The target is YigI, a medium/long-chain acyl-CoA thioesterase from Halodesulfovibrio.

Target sequence: MKDIHHELIDFIESGSPFHRFLNIQVIDAKPGFIKLRLPYKEQFGGNMERGILHGGISSMFVDIVAASTLWTHLGPEDKTATIDLRVDYQRPAMLEDLIGEGEVRMLGNSIANVHVRLYSASTPDTVQAEGRAVFHIKRKK

Starting nanobody, the first parent, numbered sequentially along the chain: EVQLVESGGGLVQAGESLRLSCAASGSSLSDIPSGWYRQPPGKQREGVAAILISGSTFYAESVKGRFAISKANAKNTVYLQMNSLRPEDTAVYYCKVNDGGTRYWGQGTQVTVSS

The predicted pose of the binder on its target:
Amino acid sequence: MKDIHHELIDFIESGSPFHRFLNIQVIDAKPGFIKLRLPYKEQFGGNMERGILHGGISSMFVDIVAASTLWTHLGPEDKTATIDLRVDYQRPAMLEDLIGEGEVRMLGNSIANVHVRLYSASTPDTVQAEGRAVFHIKRKK
Amino acid sequence: EVQLVESGGGLVQAGESLRLSCAASGSSLSDIPSGWYRQPPGKQREGVAAILISGSTFYAESVKGRFAISKANAKNTVYLQMNSLRPEDTAVYYCKVNDGGTRYWGQGTQVTVSS
């Protein structure tokens, strides 16, 4: 897939009941790169007294961003499986929209490595968490 | 409630141009992605063009180079400029937005291209 089609955008935003539930929005996309917004929901709160999101929201969003980034290189009949997901929490995520940026770091025939950065929408210069994901790819032939 | 009103459809000859408009109310197009779909006679609805919040645009391969999506935030309107029209472009054209995970569709506007 050389170009991004709006069918991919719809797939990311609405192709999964979970993504629809989360209201995932695609801010930007290009081959090997994606930028997503996770709109804030009160249900995402972790420590409400300190005003921070549950840490599980960050790891879940890393997974979504990483997978969505990989799909910018894949066709609709390809299959993937997450082999490894690592999340490094650096700062608390605030009770607001969370932004995730994904970048493919290595793309082989059957293995891919994607890096993710998360940050709160109001503080784009402050990385909240970083993620690394490794995927197995089974290409349709 | 988000409402979308398409206009600008009609009957044209092959090779001519049309500009479709979709006026939105109940949501700001600057904050949400929007796009155009079409349903040719007897076929499933298919995507034509999309414009992201960032302003990036995407097109179906069959219309690339001939169609252009744009929006005017001041008018809360998304447009589809259709050039070099062909008989296979004949379809009902629909505007779509995705606001908060809910898809909103317009009523559609008929475009007919005669040879």
């Amino acid at each position: 897939m050389k170009d991004i089609h709006h069918e991919l955008i719809d797939f990311i935003e609405s192709g999964s009941p979970f993504h629809r539930f989360l209201n995932i929005q695609v801010i930007d996309a290009k081959p090997g790169f994606i930028k997503l917004r996770l709109p804030y929901k009160e249900q995402f709160g972790g420590n409400m007294e300190r005003g921070i999101l549950h840490g599980g929201i960050s790891s879940m969003f890393v997974d979504i961003v990483a997978a969505s980034t990989l799909w910018t290189h894949l066709g609709p009949e390809d299959k993937t499986a997450t082999i490894d997901l690592r999340v490094d929490y650096q700062r608390p995520a605030m009770l607001e929209d969370l932004i995730g940026e994904g970048e493919v770091r290595m793309l082989g025939n059957s293995i891919a490595n994607v890096h993710v950065r998360l940050y709160s929408a109001s503080t784009p210069d402050t990385v909240q968490a970083e993620g690394r994901a490794v995927f197995h790819i089974k290409r349709k032939k | 409630e988000v409402q979308l009103v398409e206009s600008g459809g009609g009957l044209v000859q092959a090779g001519e141009s049309l500009r479709l408009s979709c006026a939105a109310s109940g949501s700001s197009l600057s904050d949400i992605p929007s796009g155009w779909y079409r349903q040719p006679p007897g076929k499933q609805r298919e995507g034509v063009a999309a414009i992201l919040i960032s302003g990036s645009t995407f097109y179906a391969e069959s219309v690339k180079g001939r169609f252009a999506i744009s929006k005017a935030n001041a008018k809360n309107t998304v447009y589809l400029q259709m050039n070099s029209l062909r008989p296979e472009d004949t379809a009902v054209y629909y505007c779509k937005v995705n606001d908060g995970g809910t898809r909103y569709w317009g009523q559609g506007t008929q475009v007919t291209v005669s040879s």

Every structure and every binding outcome here is computed from models of the target and binder together; nothing has been measured.

Problem: Ser54 sits in CDR2 of the binder and carries a small, polar side chain. The first mutant makes the swap Ser54→Met, which puts a longer, greasy side chain there. How does it compare with the parent?

Solution: The mutant comes out behind in the prediction, so the parent stays. Neither version settles into a reliable modelled position on the target, so there are no contacts to explain the result. At most, one can infer that a bulky hydrophobic group suits this spot less than a small polar one.

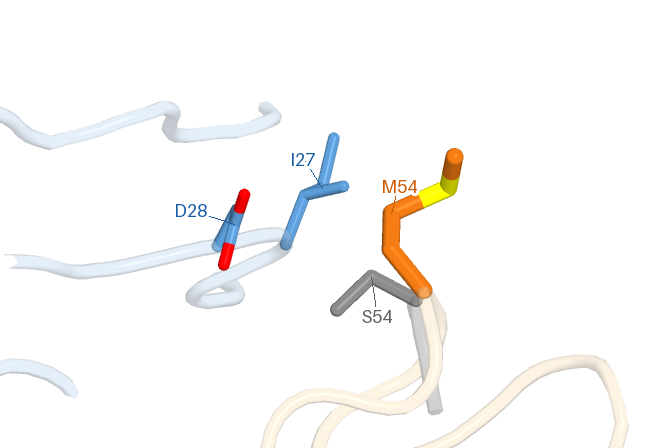
Close-up of Ser54→Met, with the old side chain in gray, the new one in orange, and target residues Ile27 and Asp28 in blue. Only one of the repeated predictions is pictured each time, with dashes for its possible hydrogen bonds; the text follows the consensus of the predictions, so the two can differ.

Problem: Leu52, also in CDR2, is a hydrophobic residue. The swap Leu52→Asp replaces it with a shorter side chain carrying a negative charge. What happens to predicted binding?

Solution: The swap is predicted to impair binding, and the parent is kept. Again the model gives no dependable placement before or after, so the contacts are silent. A fair inference is that position 52 prefers a greasy side chain to a charged one.

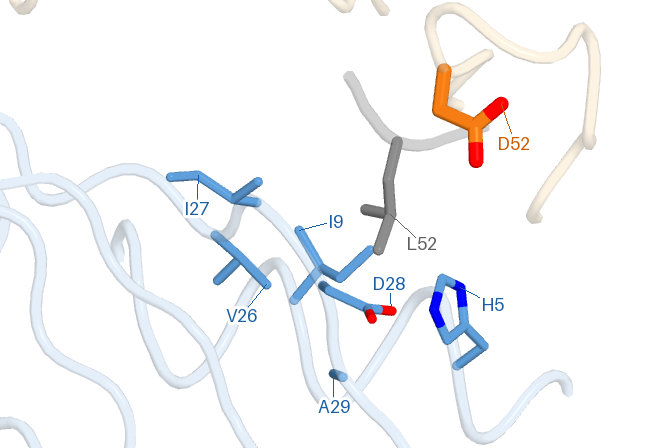
Close-up of Leu52→Asp, with target residues His5, Ile9, Val26, Ile27, Asp28 and Ala29.

Problem: Phe58 lies near the end of CDR2. The swap Phe58→Tyr keeps the aromatic ring and adds a hydroxyl group. Does that addition matter?

Solution: The modelled interaction is essentially unchanged, and the parent stays. With no trustworthy placement for either version, nothing can be read from contacts. The two side chains are close relatives, which may be why the prediction hardly separates them.

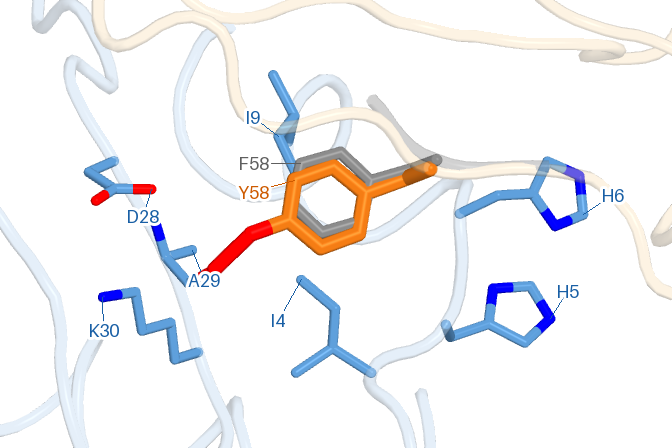
Close-up of Phe58→Tyr, with target residues Ile4, His5, His6, Ile9, Asp28, Ala29 and Lys30.

Problem: Return to Ser54 in CDR2. The swap Ser54→Gly removes the side chain altogether, hydroxyl included. Is the serine doing anything useful?

Solution: Probably, because the mutant falls behind the parent in the prediction and is not carried forward. The binder's position remains unresolved in both models, so this rests on the ranking alone. The likely loss is the hydroxyl, the only polar group the side chain has.

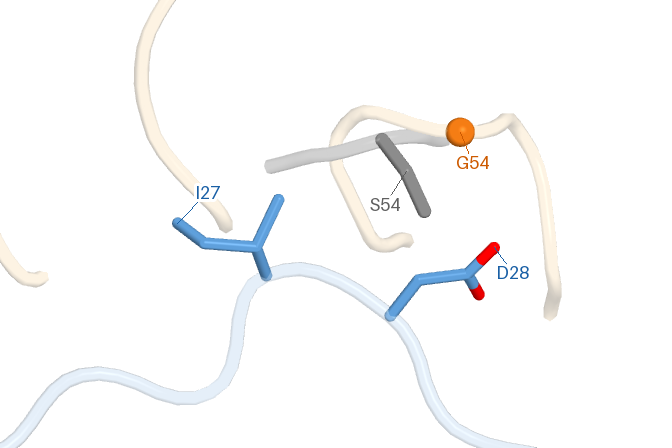
Close-up of Ser54→Gly, with target residues Ile27 and Asp28.

Problem: The swap Ser54→Lys gives the same CDR2 position a long side chain with a positive charge. How does the mutant fare?

Solution: It is predicted to bind less well than the parent, which remains in place. No settled arrangement exists for either model, so the cause can't be seen. Lysine is polar, as serine is, so its much greater length is one plausible problem.

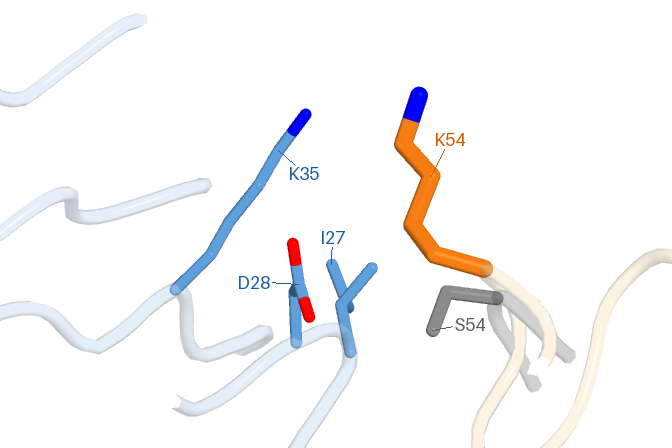
Close-up of Ser54→Lys, with target residues Ile27, Asp28 and Lys35.

Problem: Ser54→Arg also brings length and positive charge to this position, but with a broader, flatter end group that can form several hydrogen bonds. Is that a better fit?

Solution: No; the modelled interaction gets weaker, and the parent holds. The contacts can't say why, since neither model places the binder convincingly. The result is consistent with position 54 having little tolerance for large side chains, even polar ones.

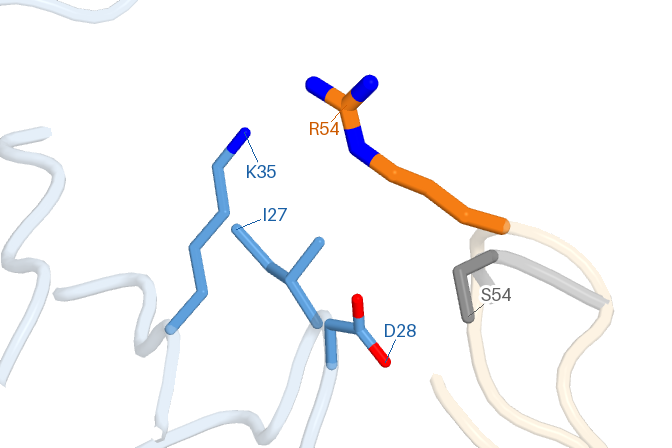
Close-up of Ser54→Arg, with target residues Ile27, Asp28 and Lys35.

Problem: At position 58 in CDR2, the swap Phe58→Ser trades a large aromatic side chain for a small polar one. What does the prediction make of it?

Solution: This mutant comes out ahead and becomes the new parent. Phe58 had no reliably modelled contacts, whereas Ser58 rests against the target's His5 and its side chain hydrogen-bonds to that residue's backbone. The smaller, polar side chain may simply be easier to accommodate here.

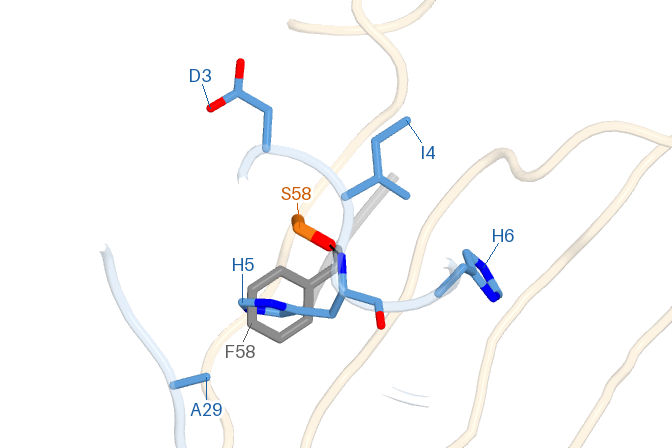
Close-up of Phe58→Ser, with target residues Asp3, Ile4, His5, His6 and Ala29.

Problem: In the parent that now carries Ser58, the swap Ser54→Asn keeps a polar side chain in CDR2 but makes it larger. Can asparagine stand in for serine?

Solution: Not according to the model: the mutant ranks far behind, and the parent stays. In the parent, Ser54 pairs backbone to backbone with the target's Ile27, and it touches and hydrogen-bonds to Asp28. With Asn54 the model no longer finds a dependable placement. Asparagine can also form hydrogen bonds, so its extra size is the likelier difficulty.

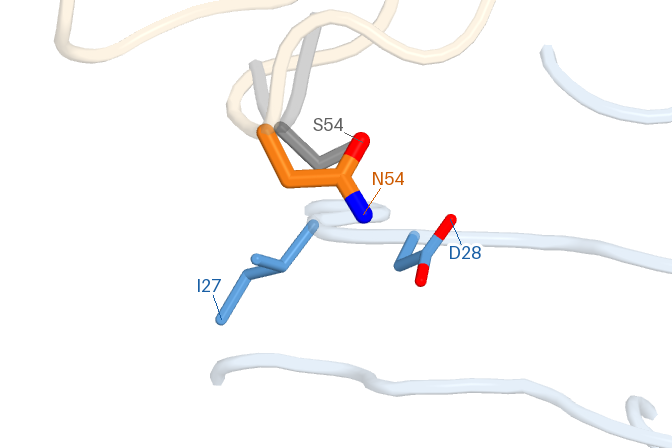
Close-up of Ser54→Asn in the parent carrying Ser58, with target residues Ile27 and Asp28.

Problem: Pro33 sits in CDR1, where its ring stiffens the chain. The swap Pro33→Ala leaves a small, simple side chain. What follows?

Solution: The mutant is predicted to improve binding by a wide margin and becomes the new parent. Yet the local contact shrinks: Pro33 lies against the target's Ile9, while Ala33 only grazes Ile9 and Glu13. Elsewhere, the backbone of the binder's Gly47 gains hydrogen bonds to His6 and Glu7, and Ser58 moves from His5 to His6. Ala50 and Leu52 each lose a contact. Perhaps the smaller residue lets the binder settle differently, but the contacts don't prove it.

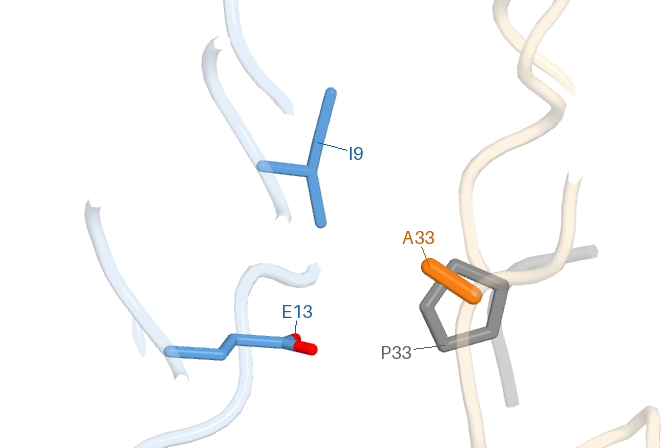
Close-up of Pro33→Ala, with target residues Ile9 and Glu13.

Problem: In the parent with Ala33 and Ser58, the swap Leu52→Asn puts an uncharged polar side chain in place of the hydrophobic one in CDR2. Is losing the charge of aspartate enough to make a polar residue acceptable?

Solution: It isn't; the mutant comes out far behind, and the parent is retained. Leu52 lies against the target's Ile9, Val26, Asp28 and Ala29, whereas the Asn52 model has no reliable placement at all. Three of those four neighbours are hydrophobic, so a polar side chain probably makes a poor substitute.

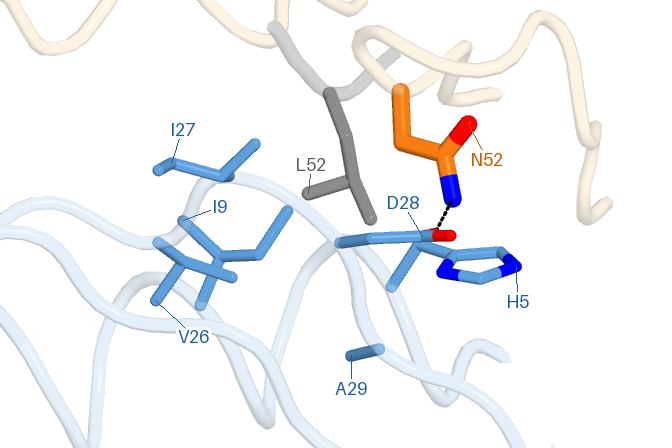
Close-up of Leu52→Asn, with target residues His5, Ile9, Val26, Ile27, Asp28 and Ala29.

Problem: Gly101 is in CDR3 and has no side chain. The swap Gly101→Arg adds a long, positively charged one. Does the extra reach help?

Solution: The modelled interaction gets much weaker, and the parent stays. Gly101 lightly touches the target's Arg20 and Asn23; Arg101 keeps only a slight touch on Asn23, and the whole binder shifts. New hydrogen bonds appear from the binder's Tyr37 to Asp10 and from its Arg103 to Ser14, but Gly47 loses its bond to Glu7, and Ser58 and Ala60 lose contact with His6. The added bulk may be what forces the move.

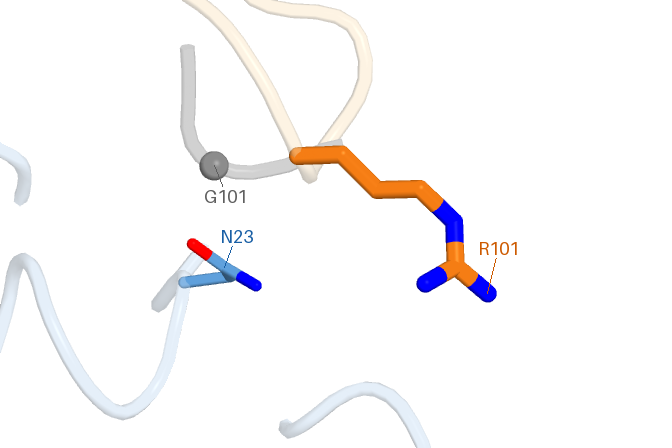
Close-up of Gly101→Arg, with the old binder laid onto the new pose and target residue Asn23.

Problem: Arg103, also in CDR3, is long and positively charged. The swap Arg103→Tyr gives an aromatic side chain that is polar but neutral. What does that cost or gain?

Solution: It is predicted to impair binding severely, so the parent is kept. Arg103 forms a salt bridge with the target's Asp10 and rests on Ser14. Tyr103 still touches Ser14 and hydrogen-bonds to it, but a neutral residue can't form the salt bridge. The binder's Asn98 also loses hydrogen bonds to Asp10 and Ser14, and a new one from Tyr37 to Asp10 doesn't make up the difference.

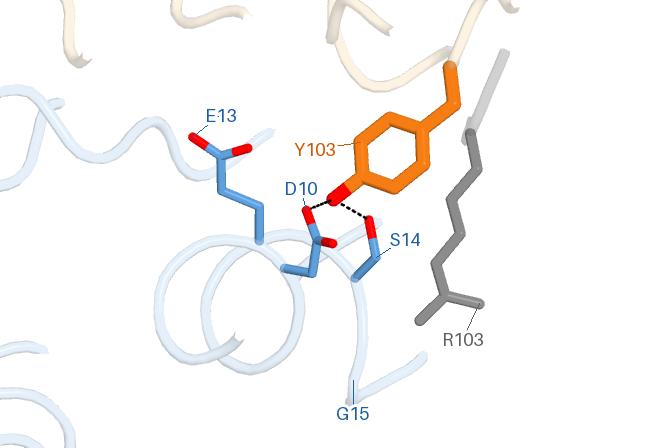
Close-up of Arg103→Tyr, with target residues Asp10, Glu13, Ser14 and Gly15.

Problem: At position 58 in CDR2, the swap Ser58→Arg replaces a small polar side chain with a long, positively charged one. Which does the model favor?

Solution: The serine, by a large margin, so the parent stays. Ser58 touches the target's Ile4 and His6. Arg58 rests on His5 instead, and its side chain hydrogen-bonds to the backbone of Ala29. That added bond doesn't rescue the mutant; arginine's size may be displacing the original contacts.

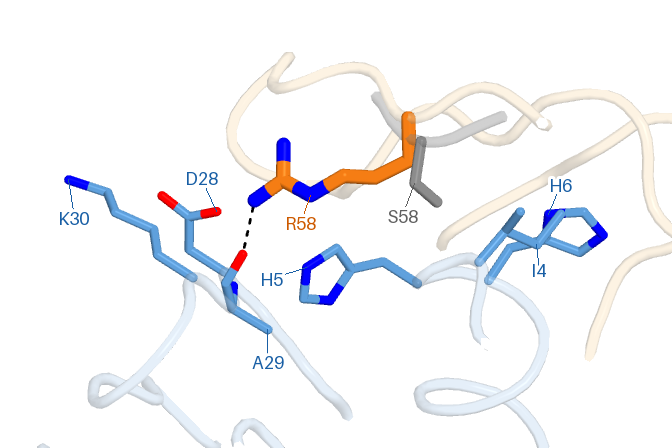
Close-up of Ser58→Arg, with target residues Ile4, His5, His6, Asp28, Ala29 and Lys30.

Problem: Ile53 is a branched hydrophobic residue in CDR2. The swap Ile53→Ala keeps the greasy character but trims the bulk. Is a smaller version good enough?

Solution: The mutant lands far behind in the prediction, and the parent remains. Both side chains touch the target's Ile27, but alanine has less surface to offer. Contacts elsewhere also go: Gly47 with Glu7, Ala60 with His6, and Asn98 with Asp10.

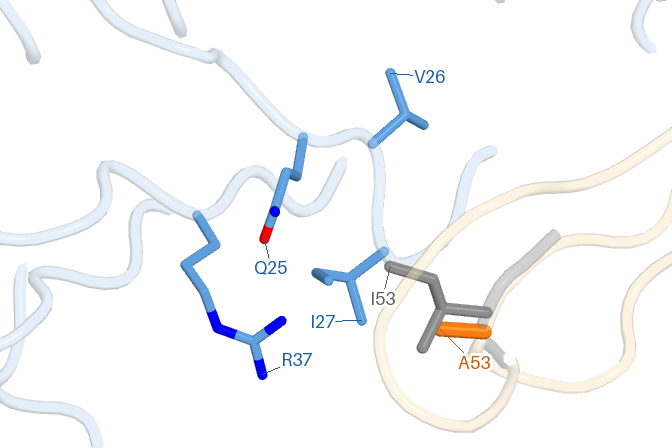
Close-up of Ile53→Ala, with target residues Gln25, Val26, Ile27 and Arg37.

Problem: Lys96 begins the CDR3 stretch and is positively charged. The swap Lys96→Tyr substitutes a neutral aromatic side chain. How does binding respond in the model?

Solution: The mutant is predicted to bind less well, and the parent stays. Lys96 forms a salt bridge with the target's Asp10; Tyr96 makes no lasting contact with the target. The binder's Tyr37 gains a hydrogen bond to Asp10, while Arg103 loses its contact with Ser14. Losing the charge pairing is the simplest explanation.

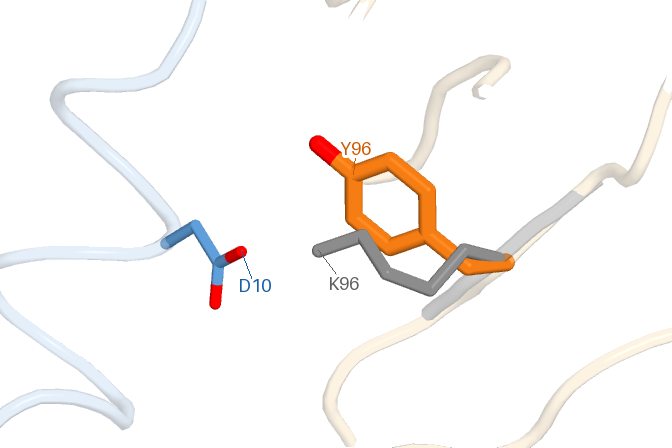
Close-up of Lys96→Tyr, with target residue Asp10.

Problem: The swap Ile53→Phe goes the other way from alanine, giving this CDR2 position a larger, aromatic hydrophobic side chain. Does more bulk do better?

Solution: It comes out far behind, and the parent is unchanged. Ile53 sits against the target's Ile27, but with Phe53 the model can't place the binder dependably. The ring may be too large for the space isoleucine fills.

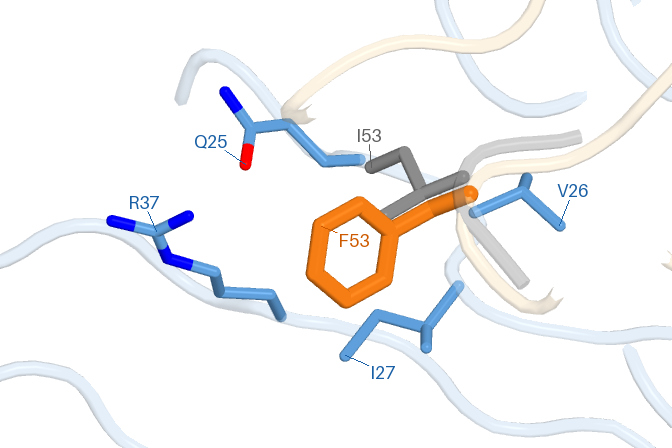
Close-up of Ile53→Phe, with target residues Gln25, Val26, Ile27 and Arg37.

Problem: The swap Ser58→His gives position 58 a mid-sized aromatic ring that can also form hydrogen bonds. How does this compare with serine?

Solution: The mutant is predicted to improve binding and becomes the new parent. His58 keeps serine's contacts with the target's Ile4 and His6, and adds hydrogen bonds from its side chain to Asp3 and to the backbone of Ala29. It probably gains by reaching new polar partners without giving up the old neighbours.

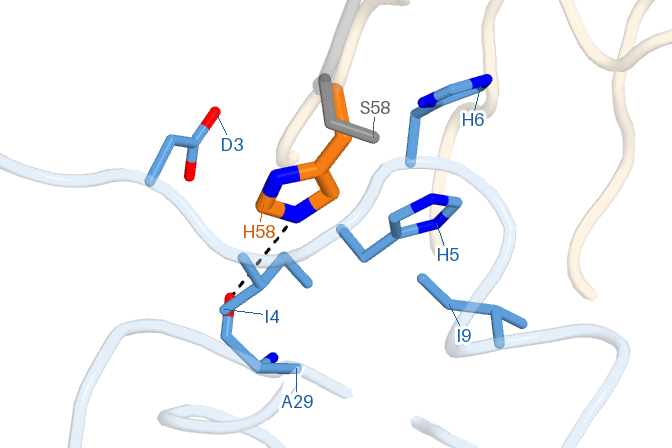
Close-up of Ser58→His, with target residues Asp3, Ile4, His5, His6, Ile9 and Ala29.

Problem: The swap Ser54→Asn is made again, now in the parent with Ala33 and His58. Does the changed background make asparagine tolerable in CDR2?

Solution: No; the modelled interaction is again much weaker, and the parent stays. This time the binder keeps its place, and Asn54 retains the backbone pairing with the target's Ile27 and a hydrogen bond to Asp28. What goes is the side chain's bond to the backbone of Ile27, along with a backbone bond from the binder's Asp31 to Gln25. The larger side chain may fit less neatly, though losses this small hardly account for so big a drop.

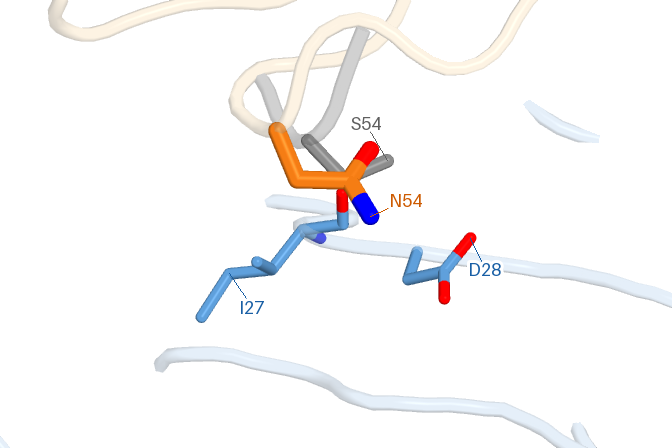
Close-up of Ser54→Asn in the parent carrying Ala33 and His58, with target residues Ile27 and Asp28.

The overall best is therefore the parent with Pro33→Ala and Phe58→His, predicted to bind far better than the starting design.

Final binder sequence: EVQLVESGGGLVQAGESLRLSCAASGSSLSDIASGWYRQPPGKQREGVAAILISGSTHYAESVKGRFAISKANAKNTVYLQMNSLRPEDTAVYYCKVNDGGTRYWGQGTQVTVSS

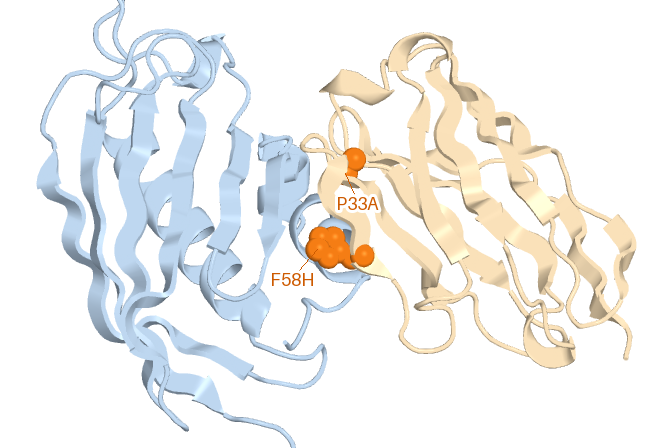
The whole final complex, with the target in pale blue, the binder in pale orange, and the side chains that differ from the start as orange spheres.

What does this target want from a binder? The predictions favor a CDR2 that is greasy in the middle and polar at its edges. Position 52 needs a hydrophobic side chain such as leucine against the target's Ile9 and Ala29; both polar swaps fall behind. Position 53 needs isoleucine's intermediate bulk against Ile27, since alanine and phenylalanine both do much worse. Position 54 favors serine, small and able to hydrogen-bond to Asp28 and Ile27: glycine, methionine, lysine, arginine and asparagine all lose ground. At position 58, histidine is the best residue tried, reaching Asp3 while touching Ile4 and His6. Serine is second, and arginine is poor despite its capacity for hydrogen bonds.

In CDR3, the predictions favor positive charge at positions 96 and 103, facing the target's Asp10, and no large side chain at 101. Asn98 hydrogen-bonds to Asp10, Glu13 and Ser14, but no swap tests it. In CDR1, alanine is strongly preferred to proline at 33, for reasons the contacts leave open.

Above all, avoid judging a swap by one new bond. Tyr37 gains a hydrogen bond to Asp10 in three mutants, and all three are predicted to bind worse than their parent.